Editing a minibinder against a bacterial DUF5071 protein

The target, a bacterial DUF5071 domain-containing protein: MTDIHDLVPKNKFDSSNIERLKHLTDNEIEPILPSLLEWIQDCNWPVAGDILPVLALHQSALVPLIHRVLSPHEKEDIWKYWIITCLAPLFSDESINCILSDIQRIAKSPTQGELREEVHEAAVTFLQNRLSKTSR

The starting binder, 87 residues long: SEKEIIKKQIKELKHYVQDVYGELTKKEVFEAFREKNPRFVEDLEEIEKLMQEVRKLMKIEDLEKAKEKYKEISKLLQKVIEEALKN

The target site combines loop residues K12, F13, D42, N44, W45, E76 and E118 with helical residues P46, D50, I78, Y81, W82, R116, E117 and E121. The binder meets it with three helices. Every structure and binding effect described here is computed, not measured. Each step edits the running best, initially the starting binder, and is compared with it.

Is the K59→Q variant a weaker or stronger partner for the target? Weaker, the prediction says. The lysine, on binder helix 3, only grazes target R116, yet the glutamine variant has no reliable pose. So faint a contact does not explain the loss.

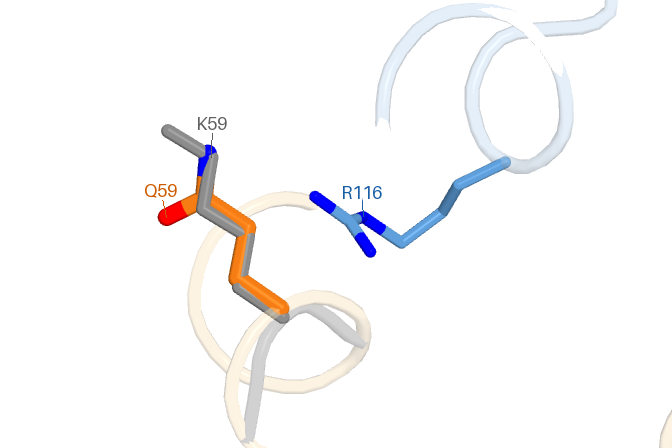
K59→Q beside target R116, with the old side chain gray, the new one orange and target residues blue. Dashes in these pictures mark polar contacts in a single prediction; only those that persist from model to model count as bonds in the text.

How does R55→L affect predicted binding? Very unfavourably. The arginine, also on helix 3, rests against target I78. Leucine might seem a natural match for isoleucine, but the variant cannot be placed with confidence, suggesting that hydrophobic contact alone is insufficient.

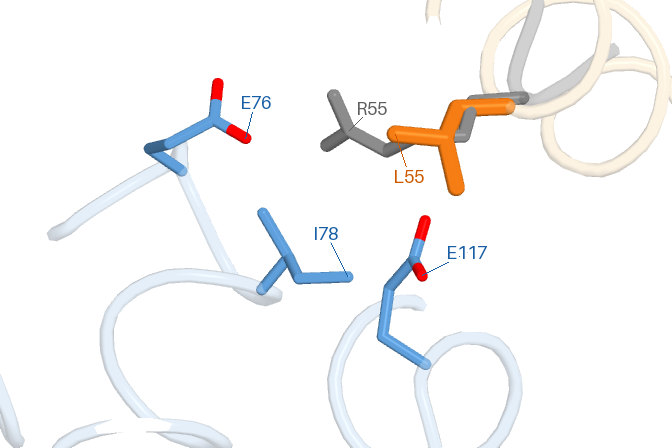
R55→L laid onto the earlier pose, with target E76, I78 and E117.

Is R55→A predicted to bind more strongly? No, far more weakly, and its pose is uncertain. Alanine gives up both the length that reaches target I78 and a positive charge that probably suits nearby target E76 and E117.

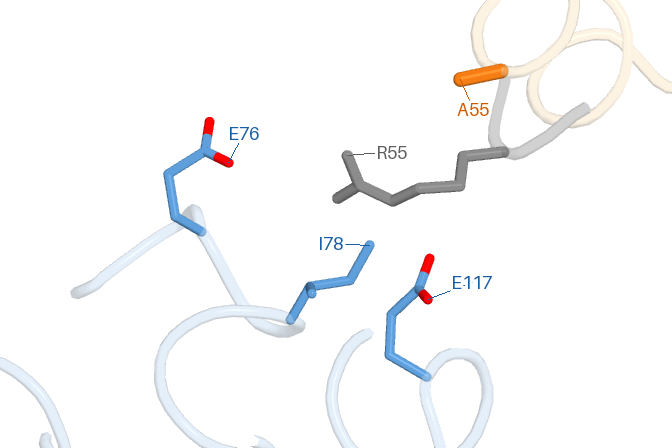
R55→A with target E76, I78 and E117.

Does K59→F make a weaker or stronger partner? Much weaker, as modelled. An aromatic ring could in principle stack against target R116, which the lysine merely brushes, but no dependable complex emerges.

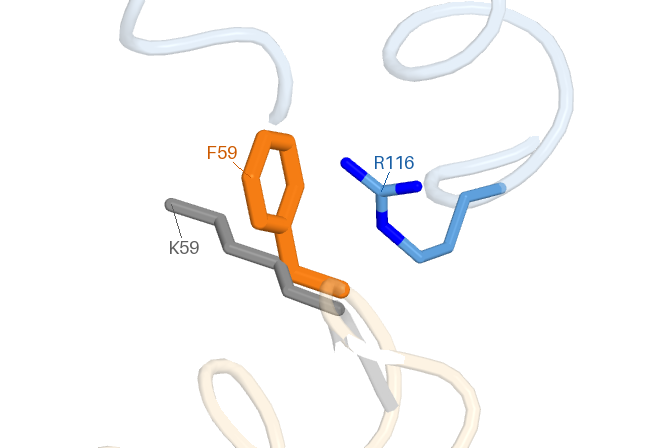
K59→F laid onto the earlier pose, with target R116.

What does Q18→D do to predicted binding? Binding suffers badly. The glutamine, on helix 1, makes a backbone hydrogen bond with target N44, whereas the aspartate variant has no trustworthy pose. A short, negative side chain may be ill suited to a spot near target W82 and E118.

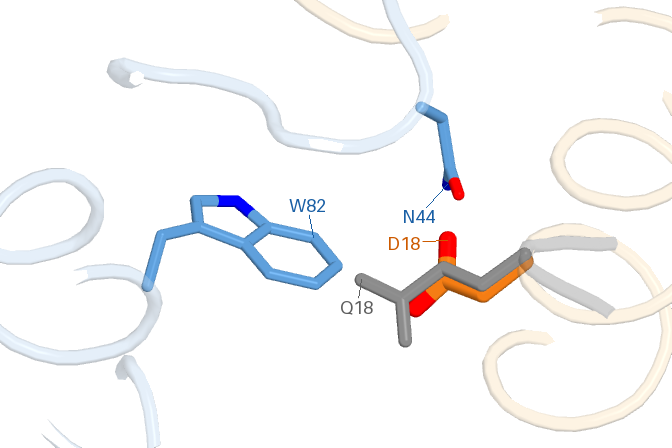
Q18→D laid onto the earlier pose, with target N44 and W82.

Is M58→R expected to bind more strongly? No, it appears comparable, so the edit is not kept. The methionine on helix 3 lies against target R116. Arginine instead hydrogen bonds to that residue's backbone and forms a salt bridge with target E117, apparently an even trade of packing for polar contacts.

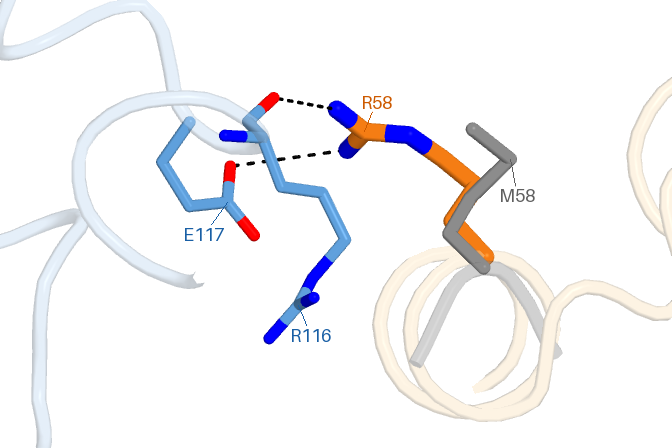
M58→R with target R116 and E117.

Is the F30→A variant a weaker or stronger partner? Far weaker, by prediction. The phenylalanine on helix 2 nestles against target F13 and P46. Removing the ring leaves no convincing pose, probably because it covers this nonpolar patch and may also support the binder's fold.

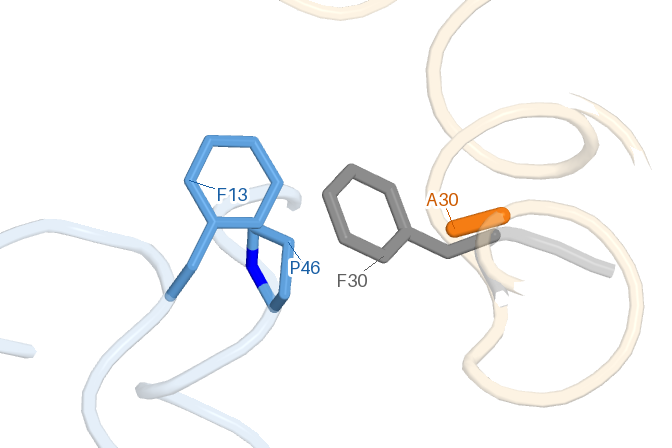
F30→A with target F13 and P46.

What is the computed effect of K59→P? Strongly unfavourable. The light touch on target R116 gives way to an unsettled pose. Proline may disrupt helix 3, but glutamine and phenylalanine also fare poorly, so the loss of lysine itself, perhaps its charge, seems to matter.

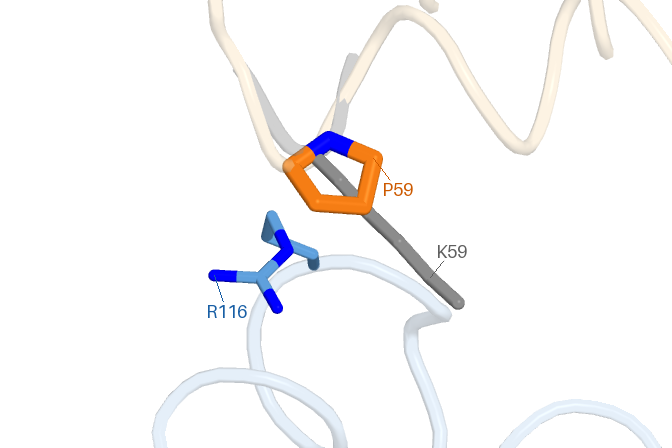
K59→P with target R116.

Is K11→Y predicted to bind more strongly? No, much more weakly. The lysine on helix 1 leans on target E118 and forms a salt bridge with target E121. Tyrosine yields no reliable pose, plausibly because a bulky, neutral ring cannot complement these acids.

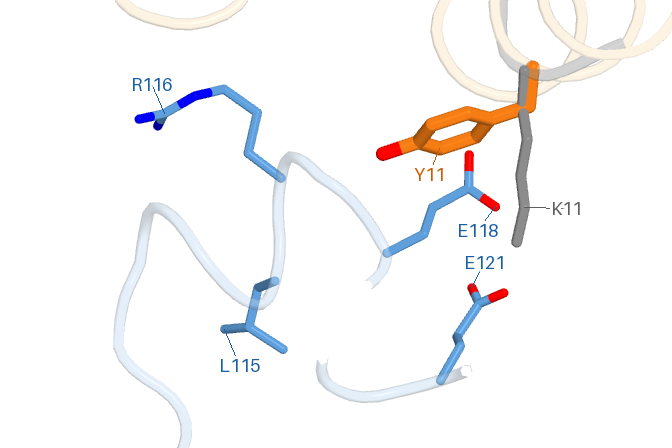
K11→Y laid onto the earlier pose, with target L115, R116, E118 and E121.

Does Y21→H make a weaker or stronger partner? Weaker, in the model. The tyrosine on helix 1 sits against target N44, and histidine keeps that contact while adding a hydrogen bond to it. The new bond may not repay the cost of shielding a more polar ring from water.

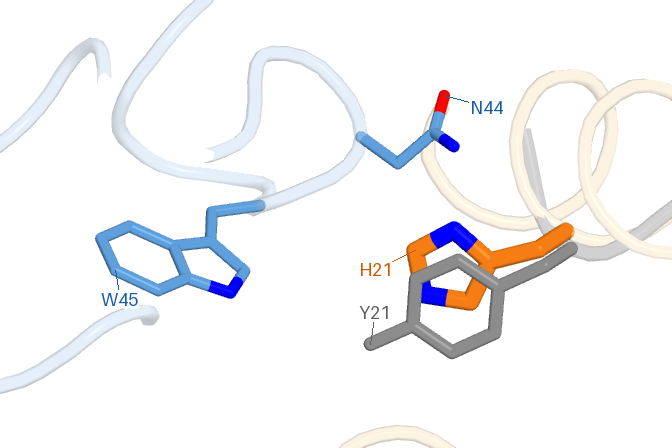
Y21→H with target N44 and W45.

How does R55→M affect predicted binding? Binding suffers greatly. Methionine is long and flexible enough that it might replace arginine against target I78, yet its pose is again doubtful. Leucine, alanine and methionine all lack the positive, hydrogen-bonding tip, which points to that group as the likely requirement.

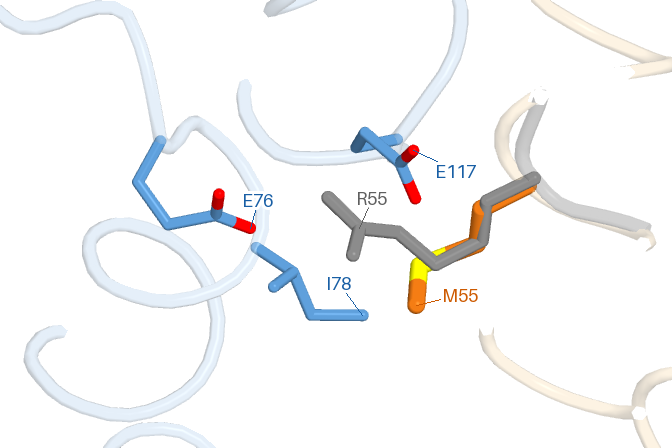
R55→M laid onto the earlier pose, with target E76, I78 and E117.

Is Q18→R expected to bind more strongly? Yes, it appears to, and it becomes the running best. Arginine retains the backbone hydrogen bond with target N44, adds a hydrogen bond to target Y81 and lies against target W82, although binder K11 stops packing on target E118. A long, positive side chain seems to suit this aromatic patch, consistent with the poor showing of aspartate.

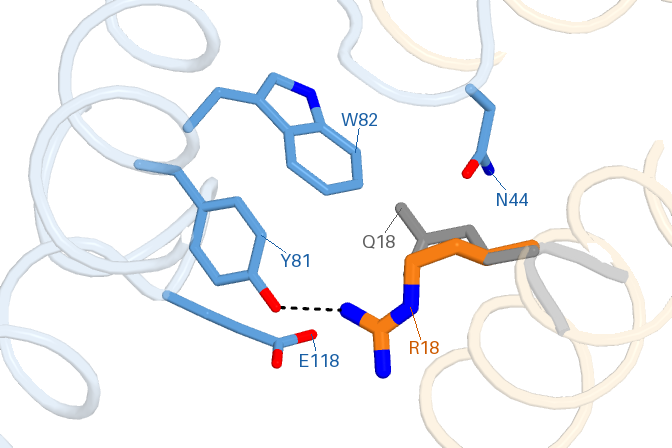
Q18→R with target N44, Y81, W82 and E118.

Is the Y21→L variant a weaker or stronger partner? Stronger, the prediction says, so it joins R18 in the running best. Leucine rests on target N44 as tyrosine does, and binder T25 now packs there too. Set beside the histidine result, this suggests that a compact, nonpolar side chain seats the helix better than either ring.

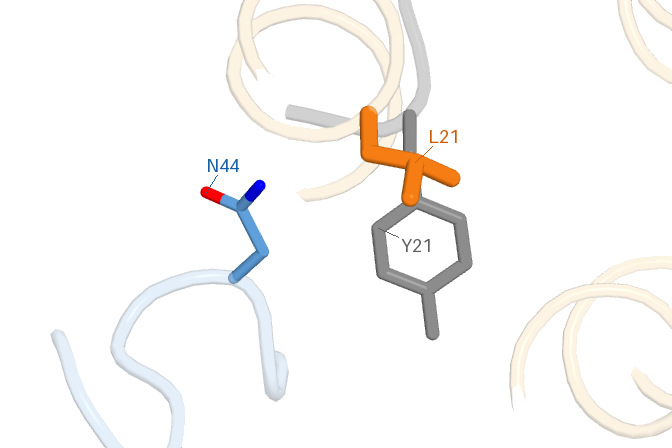
Y21→L with target N44.

What is the computed effect of K11→R? Neutral, and the lysine stays. Arginine preserves the salt bridge with target E121 and adds one with target E118. Given the tyrosine result, positive charge seems to be what matters, with the extra pairing worth little.

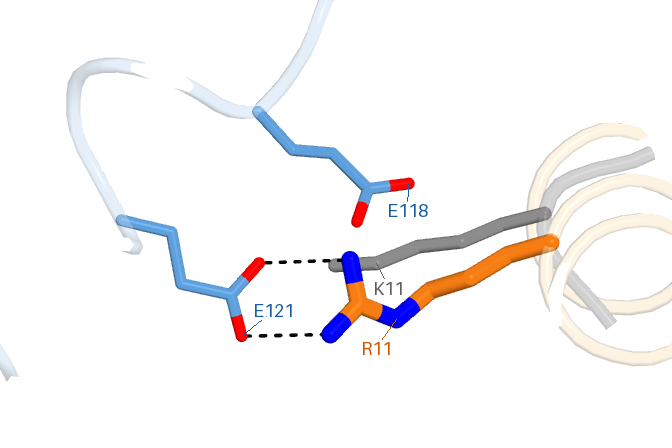
K11→R with target E118 and E121.

Is E48→V predicted to bind more strongly? No, far more weakly. In the running best, this helix 3 glutamate packs against target K12 and W45, with a salt bridge to the former and a hydrogen bond to the latter. Valine keeps only the W45 packing, and binder R18 loses its backbone hydrogen bond with target N44. Valine is probably too short to replace what is lost.

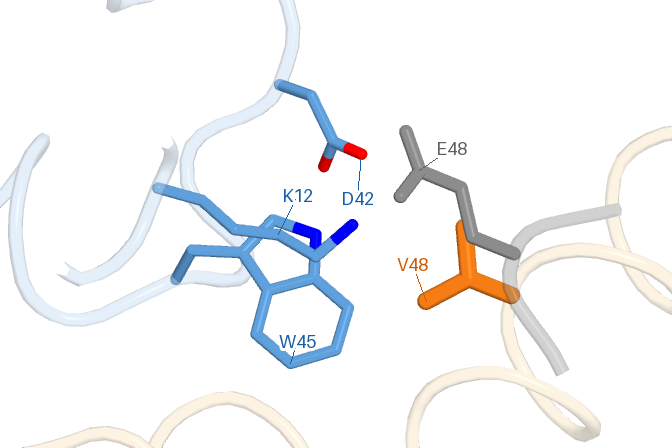
E48→V with target K12, D42 and W45.

Does E48→A make a weaker or stronger partner? Weaker, as modelled. Alanine likewise keeps only the packing against target W45, though binder T25 and L44 now touch that tryptophan too. Those contacts, or alanine's better fit in a helix, may explain why it costs less than valine.

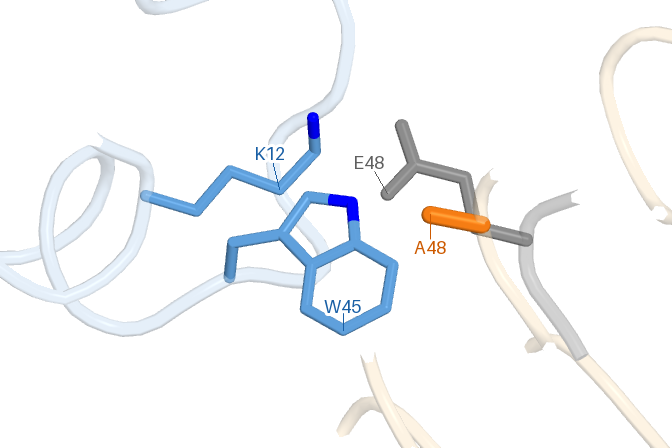
E48→A with target K12 and W45.

What does G22→R do to predicted binding? Binding suffers. The glycine on helix 1 just skims target N44, while arginine reaches target W82. Binder K14 gains packing on target E118 but loses its salt bridge with target E117. Binder R18 loses its backbone hydrogen bond with target N44, and binder E48 stops packing on target K12. The added bulk seems to shift the interface.

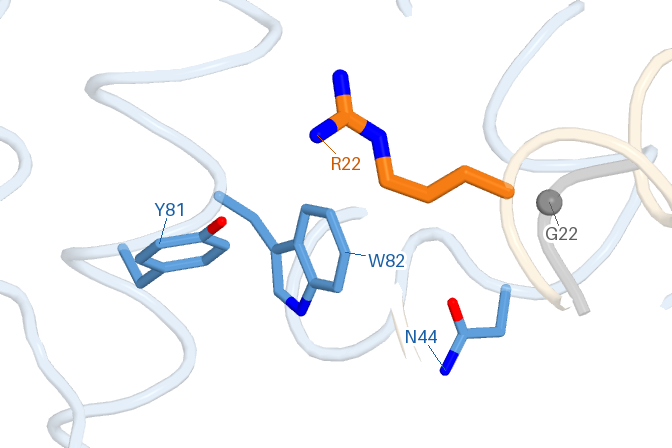
G22→R with target N44, Y81 and W82.

Is G22→H expected to bind more strongly? No, more weakly. Like glycine, histidine makes only glancing contact with target N44, so the contacts offer no clear explanation. With arginine also unfavourable, there may be little room here.

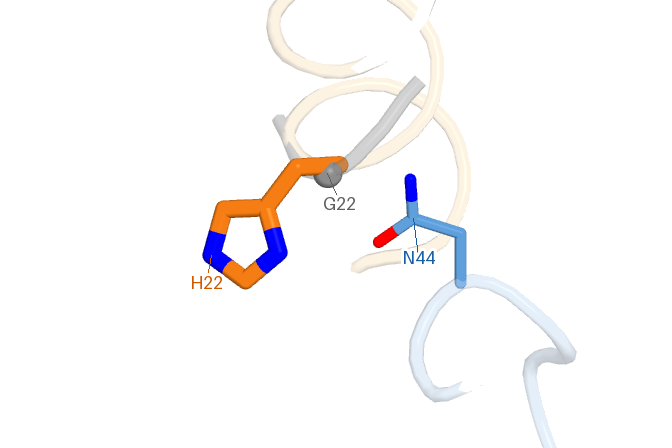
G22→H with target N44.

Is the E48→Y variant a weaker or stronger partner? Much stronger, by prediction, and it becomes the running best. Tyrosine gives up glutamate's salt bridge with target K12 and hydrogen bond to target W45. In exchange it packs against target K12, F13, N44, W45 and P46 and hydrogen bonds to the backbone of N44. Binder K27 also gains a salt bridge with target D50, and binder L44 meets target F13. The large ring with its polar tip appears to fill a space that valine and alanine cannot.

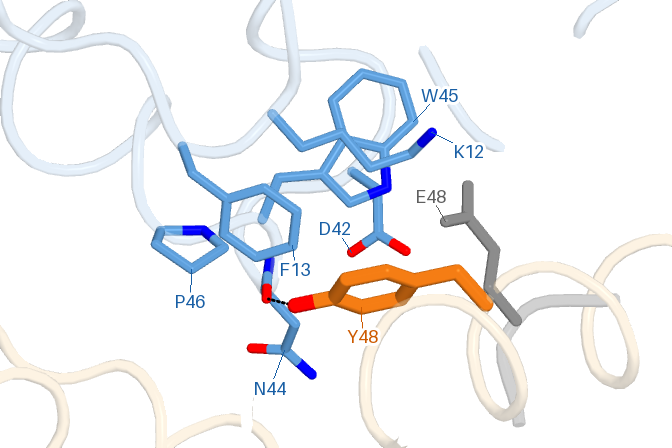
E48→Y with target K12, F13, D42, N44, W45 and P46.

The best design overall carries Q18→R/Y21→L/E48→Y. It is predicted to bind far better than the starting binder, and its interface is modelled with confidence.

Its sequence: SEKEIIKKQIKELKHYVRDVLGELTKKEVFEAFREKNPRFVEDLEEIYKLMQEVRKLMKIEDLEKAKEKYKEISKLLQKVIEEALKN

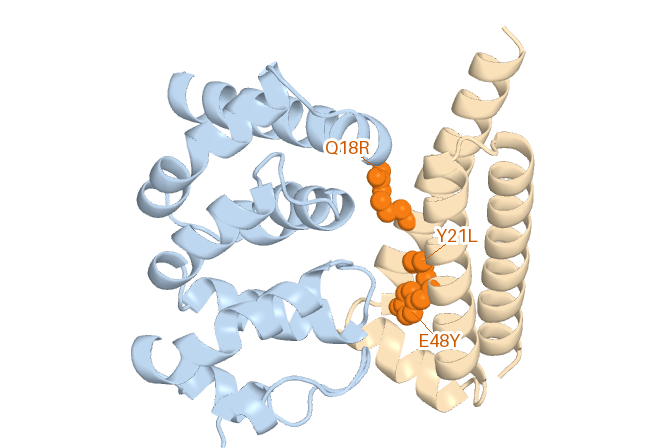
The final complex, with the target pale blue, the binder pale orange and the side chains that differ from the start as orange spheres.

The predictions favor a binder that covers the target's F13, N44, W45 and P46 patch closely. That calls for tyrosine at binder position 48, phenylalanine at 30 and a compact, nonpolar leucine at 21, with glycine preferred at 22. Arginine at binder position 18 extends the interface to target Y81 and W82.

Around this core, the predictions favor positive charges facing the target's acids. Binder position 11 takes lysine or arginine opposite target E121, and binder R55 pairs with target E76 and E117 in the final model. Binder K59 is best retained, though its contacts do not show why, while position 58 accepts methionine or arginine.

The changes to avoid, on these predictions, are neutral replacements at binder positions 11, 55 and 59, aspartate at 18, histidine at 21, bulk at 22 and small side chains at 30 or 48. An added hydrogen bond or salt bridge does not by itself promise better predicted binding.